A surface built largely from loops, where exposed aromatic and aliphatic side chains lie among backbone polar groups, asks a binder to cover nonpolar patches while also supplying hydrogen-bond partners. The Thoeris anti-defense 2-like domain-containing protein presents such a site, approached here with a helical minibinder of 67 residues. All structures and binding outcomes are computed predictions, and none comes from an assay.

Target sequence: MNFGEATEKALRGYKVLRSGWNGKSMFLFMVAGGCWSFDTDISGVDGLHTLPFLCMKTADGKLVPWLASQSDVLSNDWEVLNEVPKE

Starting binder: GSEEELEALMAELDILLDTATTARNEFEAAVADGDKDETKRKMAVFIEATREVIRIGIEINKIRDAQ

Predicted structure:
């Protein structure tokens, strides 16, 4: 699927990735608006109020705001990691 | 036409990518400096820049799908 379709899936709670990404250990998911903390890996003690954004789970388990590249926007190899939305 | 619109959106994408890359670099620098207040401010700027890239990317795909 293309980038727009992948983004729509992410908005509905699916994890998305490109087929060429390292063995599916990396994927994107939508972070709902609200708090985001940079001081801790996951705990979220104090954060910044944001609108929803795409976050990447990196291969080493870190969570970072995801910046799309031109090739990401133009690619058609986007896929859903699993068929069930993240709860 | 739609070719001219696509070219304009691609040019805008390039500008937004430069802006987002600068914002990411500034955010990472603030983290390295340990300045928590600056890090929060730079994180907000970076996140909003990534959202703008995605918004334009979606518009580009809408035009490509209509062809």
């Amino acid at each position: 699927m293309n980038f727009g379709e992948a983004t729509e899936k992410a908005l509905r709670g699916y994890k998305v990735l490109r087929s060429g990404w390292n063995g599916k250990s990396m994927f994107l998911f939508m972070v709902a608006g609200g708090c985001w903390s940079f001081d801790t890996d996951i705990s979220g003690v104090d954060g910044l109020h944001t609108l929803p954004f795409l976050c990447m789970k990196t291969a080493d388990g870190k969570l970072v705001p995801w910046l799309a590249s031109q090739s990401d926007v133009l690619s058609n190899d986007w896929e859903v990691l699993n068929e069930v939305p993240k709860e | 036409g739609s070719e001219e619109e696509l070219e304009a959106l691609m040019a805008e994408l390039d500008i937004l990518l430069d802006t987002a890359t600068t914002a990411r670099n500034e955010f990472e620098a603030a983290v390295a400096d340990g300045d928590k207040d600056e890090t929060k401010r730079k994180m907000a700027v970076f996140i909003e820049a990534t959202r703008e890239v995605i918004r334009i990317g979606i518009e580009i795909n809408k035009i490509r799908d209509a062809q």

The binder's second helix runs from target Trp36 and Phe38, past Phe53, Pro65 and Leu67, to Phe3, Val73 and Leu74. Its first helix adds contacts around target Gln70. Each round applies swaps to the template, the best binder so far.

Round 1 introduces K40R and T50N, with an effect predicted to be unfavorable for binding. Binder Arg40 still lies against target Phe38 but lacks the salt bridge that lysine makes with Asp46. Binder Asn50 stays on target Leu67 and trades packing against Trp66 for a hydrogen bond to its backbone. The new bond may not repay these losses, although the two swaps cannot be judged separately.

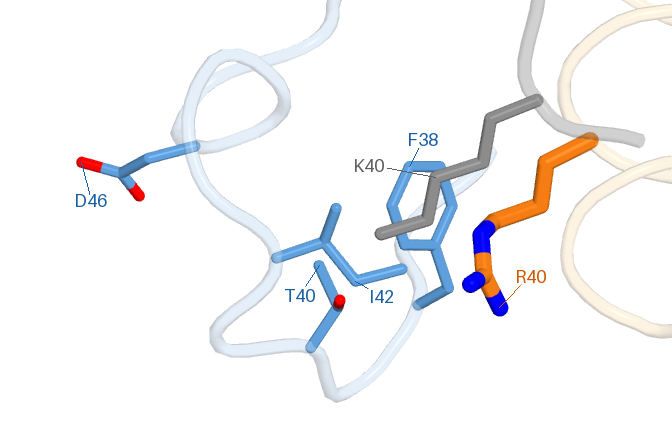
K40R beside target Phe38 and Asp46, with the old side chain in gray, the new one in orange and target residues in blue. Only one of the repeated predictions is pictured each time, with dashes for its possible hydrogen bonds; a bond that most other predictions lack is treated as absent in the text.

In round 2, A44L and N61K make a far poorer predicted binder relative to the template. Binder Ala44 rests on target Leu48, whereas the larger leucine meets target Thr50. Binder Lys61 gives up asparagine's hydrogen bond to the target Val73 backbone and reaches Asn2 and Asn76. Nearby, binder Arg64 loses its bond to the target Leu74 backbone, so the end of the helix may be less securely anchored.

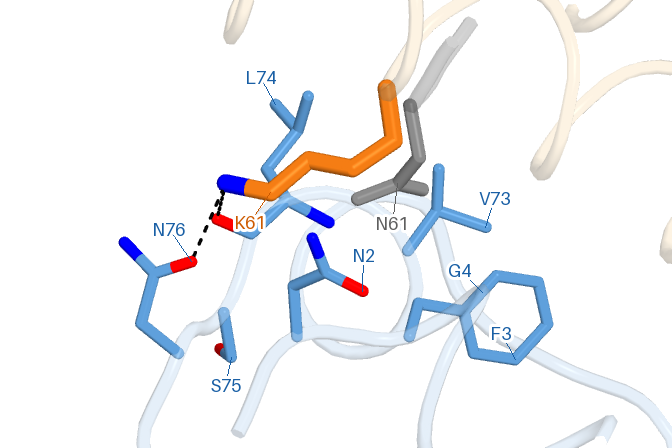
N61K among target Asn2, Val73, Leu74 and Asn76.

The I54T and I58V swaps of round 3 seem to help predicted binding. Binder Thr54 keeps isoleucine's contact with target Phe3 but no longer reaches target Leu54. Binder Val58 remains on target Thr7, and binder Asn61 gains a contact with target Asn2. Shorter side chains might let the helix settle more comfortably, but the contacts do not clearly explain the gain. Both swaps enter the template.

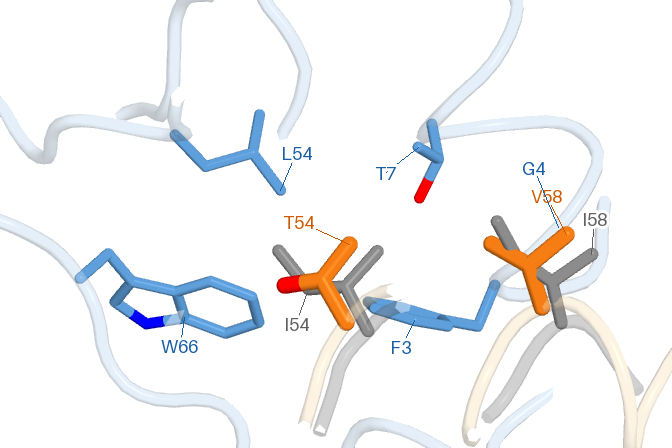
I54T and I58V near target Phe3, Thr7 and Leu54.

With F46V and N61H in round 4, modelled affinity probably sinks far below that of the template. The variant cannot be placed reliably on the target, so only the old contacts offer clues. Binder Phe46 covers target Pro65 and Leu67, a span that valine may be too short to match. Histidine may also fail to reproduce the bond from binder Asn61 to the target Val73 backbone.

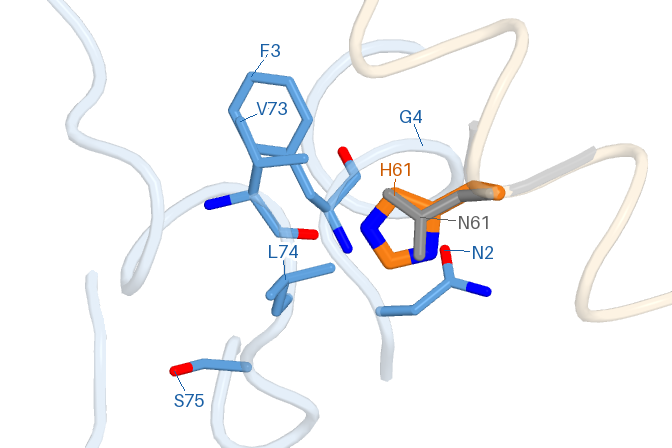
N61H laid onto the template's pose, near target Asn2 and Val73.

After L17V and V53A in round 5, the computed interface is plausibly much less stable, and no dependable binding arrangement emerges. In the template, binder Leu17 lies against target Gln70, and binder Val53 against target Leu67 and Ala68. Shortening both probably leaves this stretch of the target poorly covered.

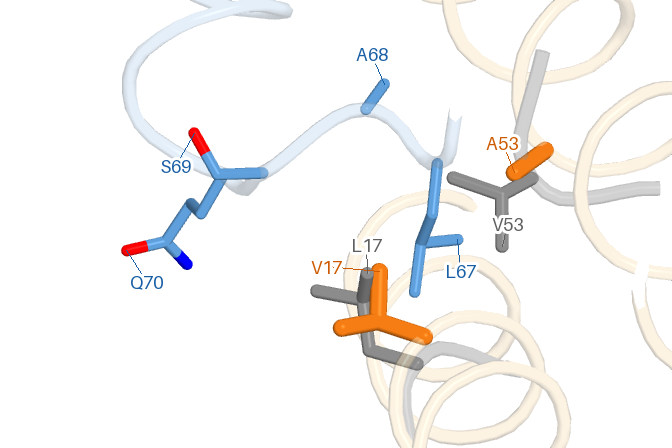
L17V and V53A laid onto the template's pose, beside target Leu67, Ala68 and Gln70.

Round 6 introduces L9K and A20G, with an effect predicted to be favorable for binding. Binder position 9 makes no lasting target contact as either leucine or lysine. Removing the methyl group of binder Ala20 leaves only a glancing contact with target Leu67, while binder Leu17 now also reaches target Ser69. Glycine usually costs helix stability, but here it may permit a closer approach. A contribution from the lysine cannot be excluded, and both swaps are carried forward.

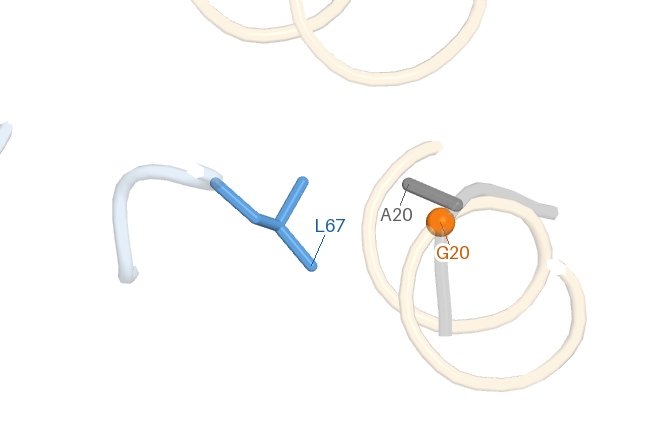
A20G opposite target Leu67.

Relative to this template, L17T and G57W in round 7 give a much poorer predicted binder. Its position on the target is uncertain. Binder Gly57 only grazes target Phe3 and Val73, and the space there may be too small for an indole ring. Threonine also offers less nonpolar surface than binder Leu17 presents to target Ser69 and Gln70.

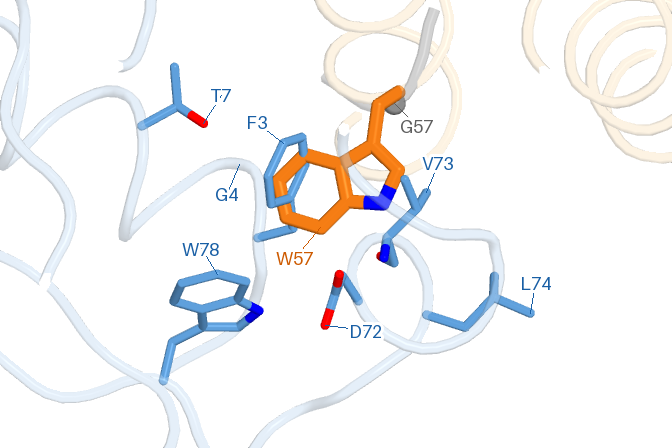
G57W laid onto the template's pose, among target Phe3, Val73 and Trp78.

In round 8, K40R and I47Q seem to hurt predicted binding severely. In the current template, binder Lys40 bonds to the target Asp46 backbone and rests on Leu48, whereas arginine merely brushes target Asp39 and Ile42. Binder Gln47 retains isoleucine's contacts with target Phe53 and Pro65 but loses target Thr50. Placing an amide against these nonpolar rings probably carries a desolvation cost.

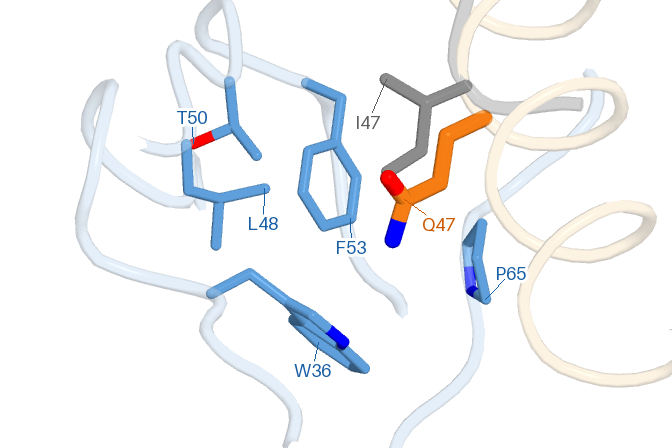
I47Q amid target Thr50, Phe53 and Pro65.

Round 9 reverses earlier swaps with G20A and T54I, and expected affinity probably falls below the template's. Binder Ala20 regains target Leu67 and binder Ile54 regains target Leu54. However, binder Leu17 leaves target Ser69, and binder Ala44 leaves target Leu48. Because the binder keeps Lys9 and Val58, the result suggests that Gly20, Thr54 or both contribute to the template's advantage.

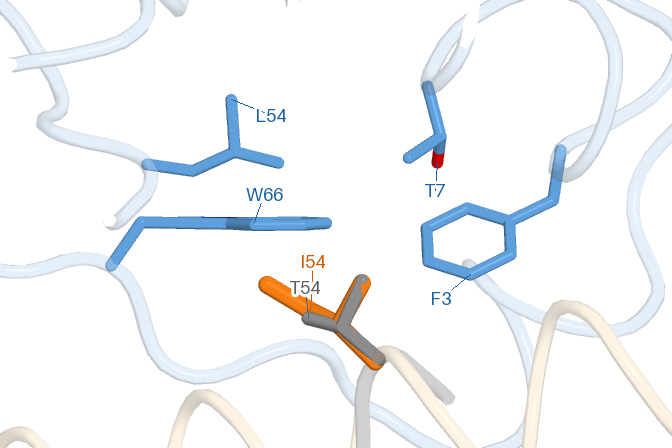
T54I near target Phe3 and Leu54.

The modelled interface after V31N and T54W in round 10 is plausibly about as stable as before. Binder position 31 has no persistent target contact in either form. Where threonine meets only target Phe3, binder Trp54 also reaches target Thr7, Leu11, Met30 and Leu54, and hydrogen-bonds to Thr7. Binder Val58 meanwhile loses that threonine. There appears to be room for a large ring, but the pair brings no net gain and is not kept.

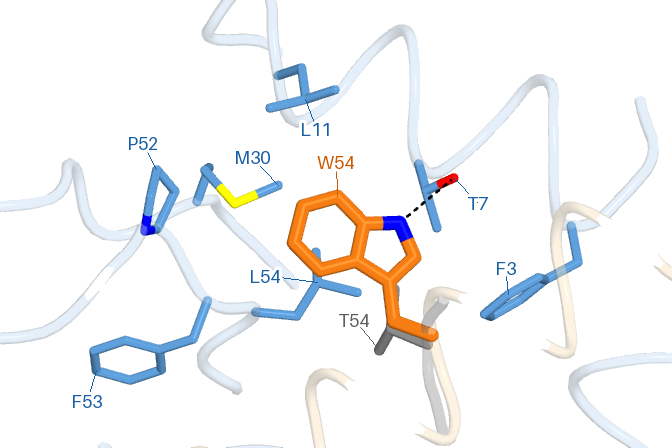
T54W among target Phe3, Thr7, Leu11, Met30 and Leu54.

Round 11 introduces M10S and L17I, with an effect predicted to be roughly neutral for binding. Binder Ser10 loses methionine's contacts with target Gln70 and Leu74, while binder Ile17 preserves those of leucine with target Ser69 and Gln70. The methionine contacts thus look dispensable, unless isoleucine compensates for them. The template is unchanged.

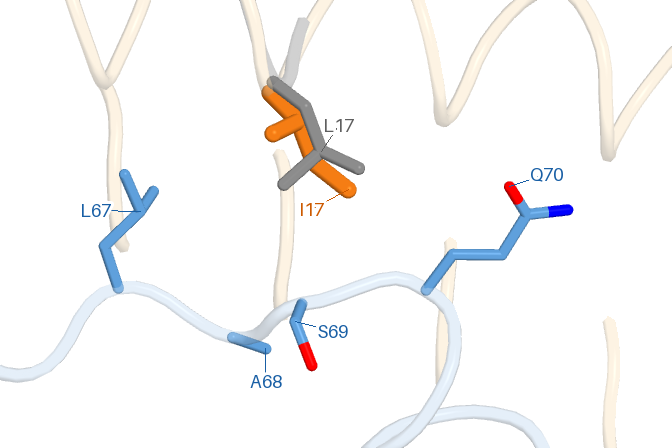
L17I beside target Ser69 and Gln70.

Compared with the template, R51L and N61S in round 12 yield a poorer predicted binder. Leucine at binder position 51 still meets target Leu51 and Phe53, but its side chain cannot replace arginine's hydrogen bond to the Pro52 backbone. Binder Ser61 bonds to the backbone of target Gly4 instead of Val73 and loses contact with Asn2. Either missing bond could account for the decline.

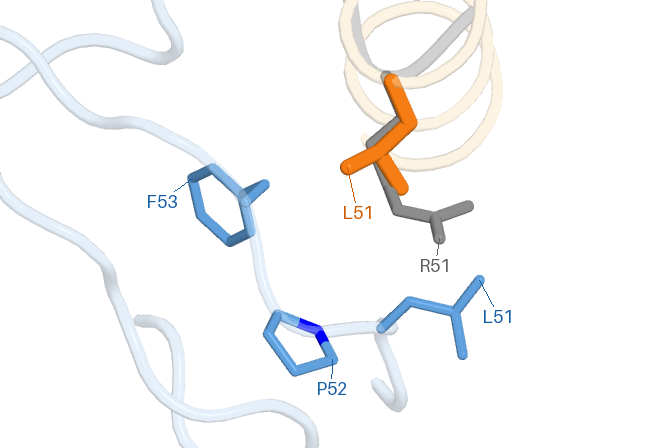
R51L beside target Leu51, Pro52 and Phe53.

The G20F and R64E swaps of round 13 seem to do considerable harm to predicted binding, and the complex has no trustworthy geometry. Phenylalanine at binder position 20 may crowd target Leu67. Binder Arg64 lies along target Leu74 and hydrogen-bonds to its backbone, a donor role that glutamate cannot fill.

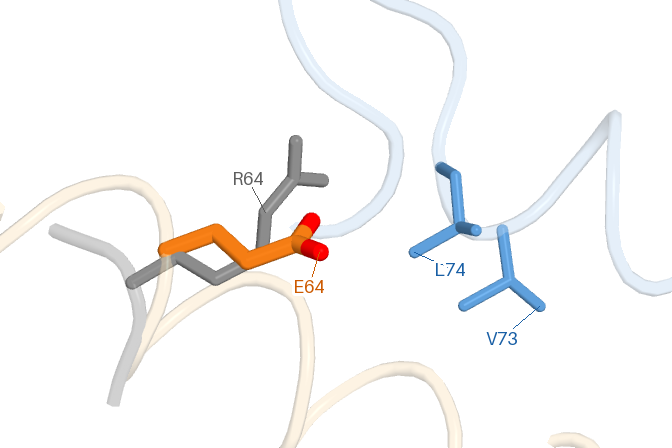
R64E laid onto the template's pose, next to target Val73 and Leu74.

With L13M and G20H in round 14, computed affinity probably drops far below the template's. Binder Met13 keeps leucine's contacts with target Gln70 and Val73. Binder His20 reaches further than glycine, meeting target Leu67 and Ala68 and bonding to the Trp66 backbone. Yet the binder shifts, and its Met10, Met43 and Ala44 lose target Gln70, Trp36 and Leu48, respectively. Bulk at position 20 may gain local contacts at the expense of the overall fit.

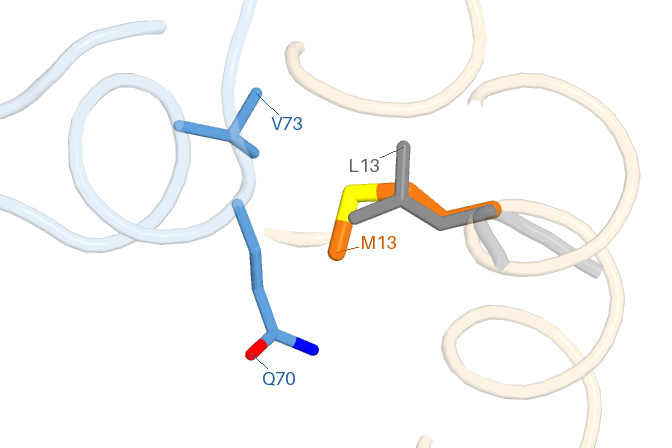
L13M near target Gln70 and Val73.

After T50K and R64M in round 15, the predicted interface is plausibly far less stable. No well-defined complex is available to show why. Binder Thr50 sits against target Trp66 and Leu67, where a long, charged lysine may be hard to bury. Methionine could mimic the aliphatic stem of binder Arg64, but not its bond to the target Leu74 backbone.

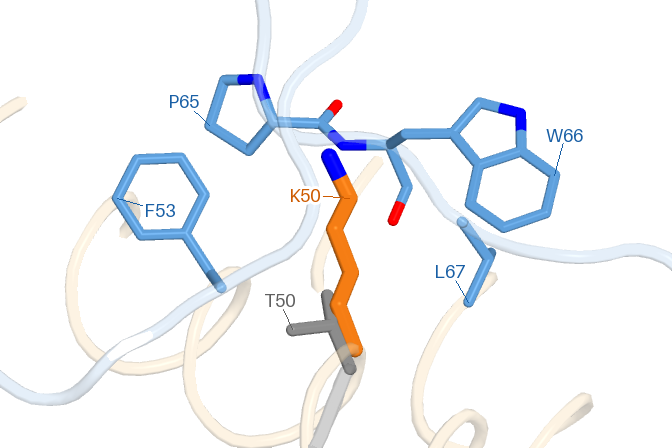
T50K near target Pro65, Trp66 and Leu67.

Round 16 introduces K36M and V53W, with an effect predicted to be strongly unfavorable for binding. The variant's placement is unresolved. Binder Lys36 only skims target Asp41, whereas binder Val53 rests directly on target Leu67 and Ala68. Crowding by tryptophan is therefore the likelier cause, although it is not tested alone.

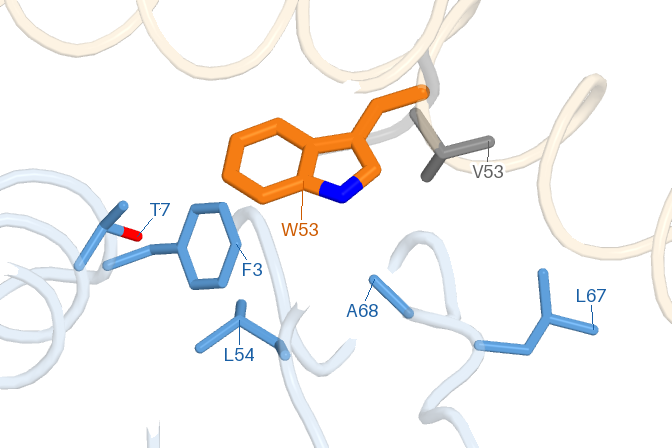
V53W among target Phe3, Leu54, Leu67 and Ala68.

The best design overall is the template from round 6, carrying L9K, A20G, I54T and I58V. It is predicted to bind better than the starting design, and its interface is modelled with confidence.

Final binder: GSEEELEAKMAELDILLDTGTTARNEFEAAVADGDKDETKRKMAVFIEATREVTRIGVEINKIRDAQ

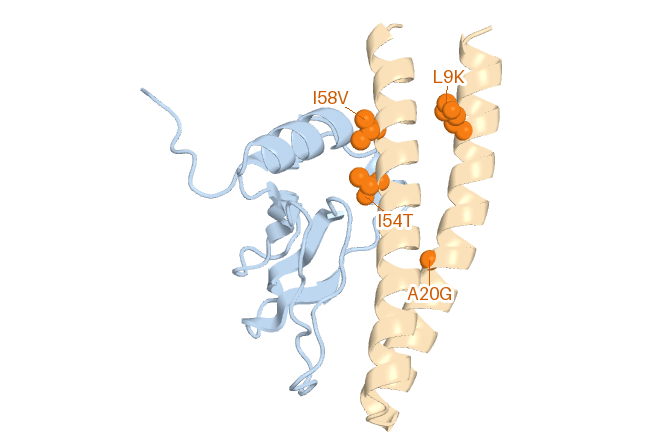
The final complex, with the target in pale blue, the binder in pale orange and the side chains that differ from the start as orange spheres.

Because every round pairs its swaps, preferences at single positions remain inferences. The predictions favor a nonpolar center, with binder Phe46, Ile47 and Val53 covering target Phe53, Pro65, Leu67 and Ala68, and a compact binder Thr50 against target Trp66. Leucine or isoleucine suits binder position 17, beside target Ser69 and Gln70. Around this center, they favor hydrogen-bond donors that reach the target backbone: binder Lys40, Arg51, Asn61 and Arg64, paired with target Asp46, Pro52, Val73 and Leu74, respectively.

Designs fare best with glycine at binder position 20, while position 54 accommodates threonine or tryptophan and position 58 accepts valine. The predictions argue against bulk at binder positions 20, 44, 53 and 57, against shortening the side chains at 17, 46 and 53, against an amide at 47 or an amide or charge at 50, and against giving up the hydrogen bonds to the target backbone.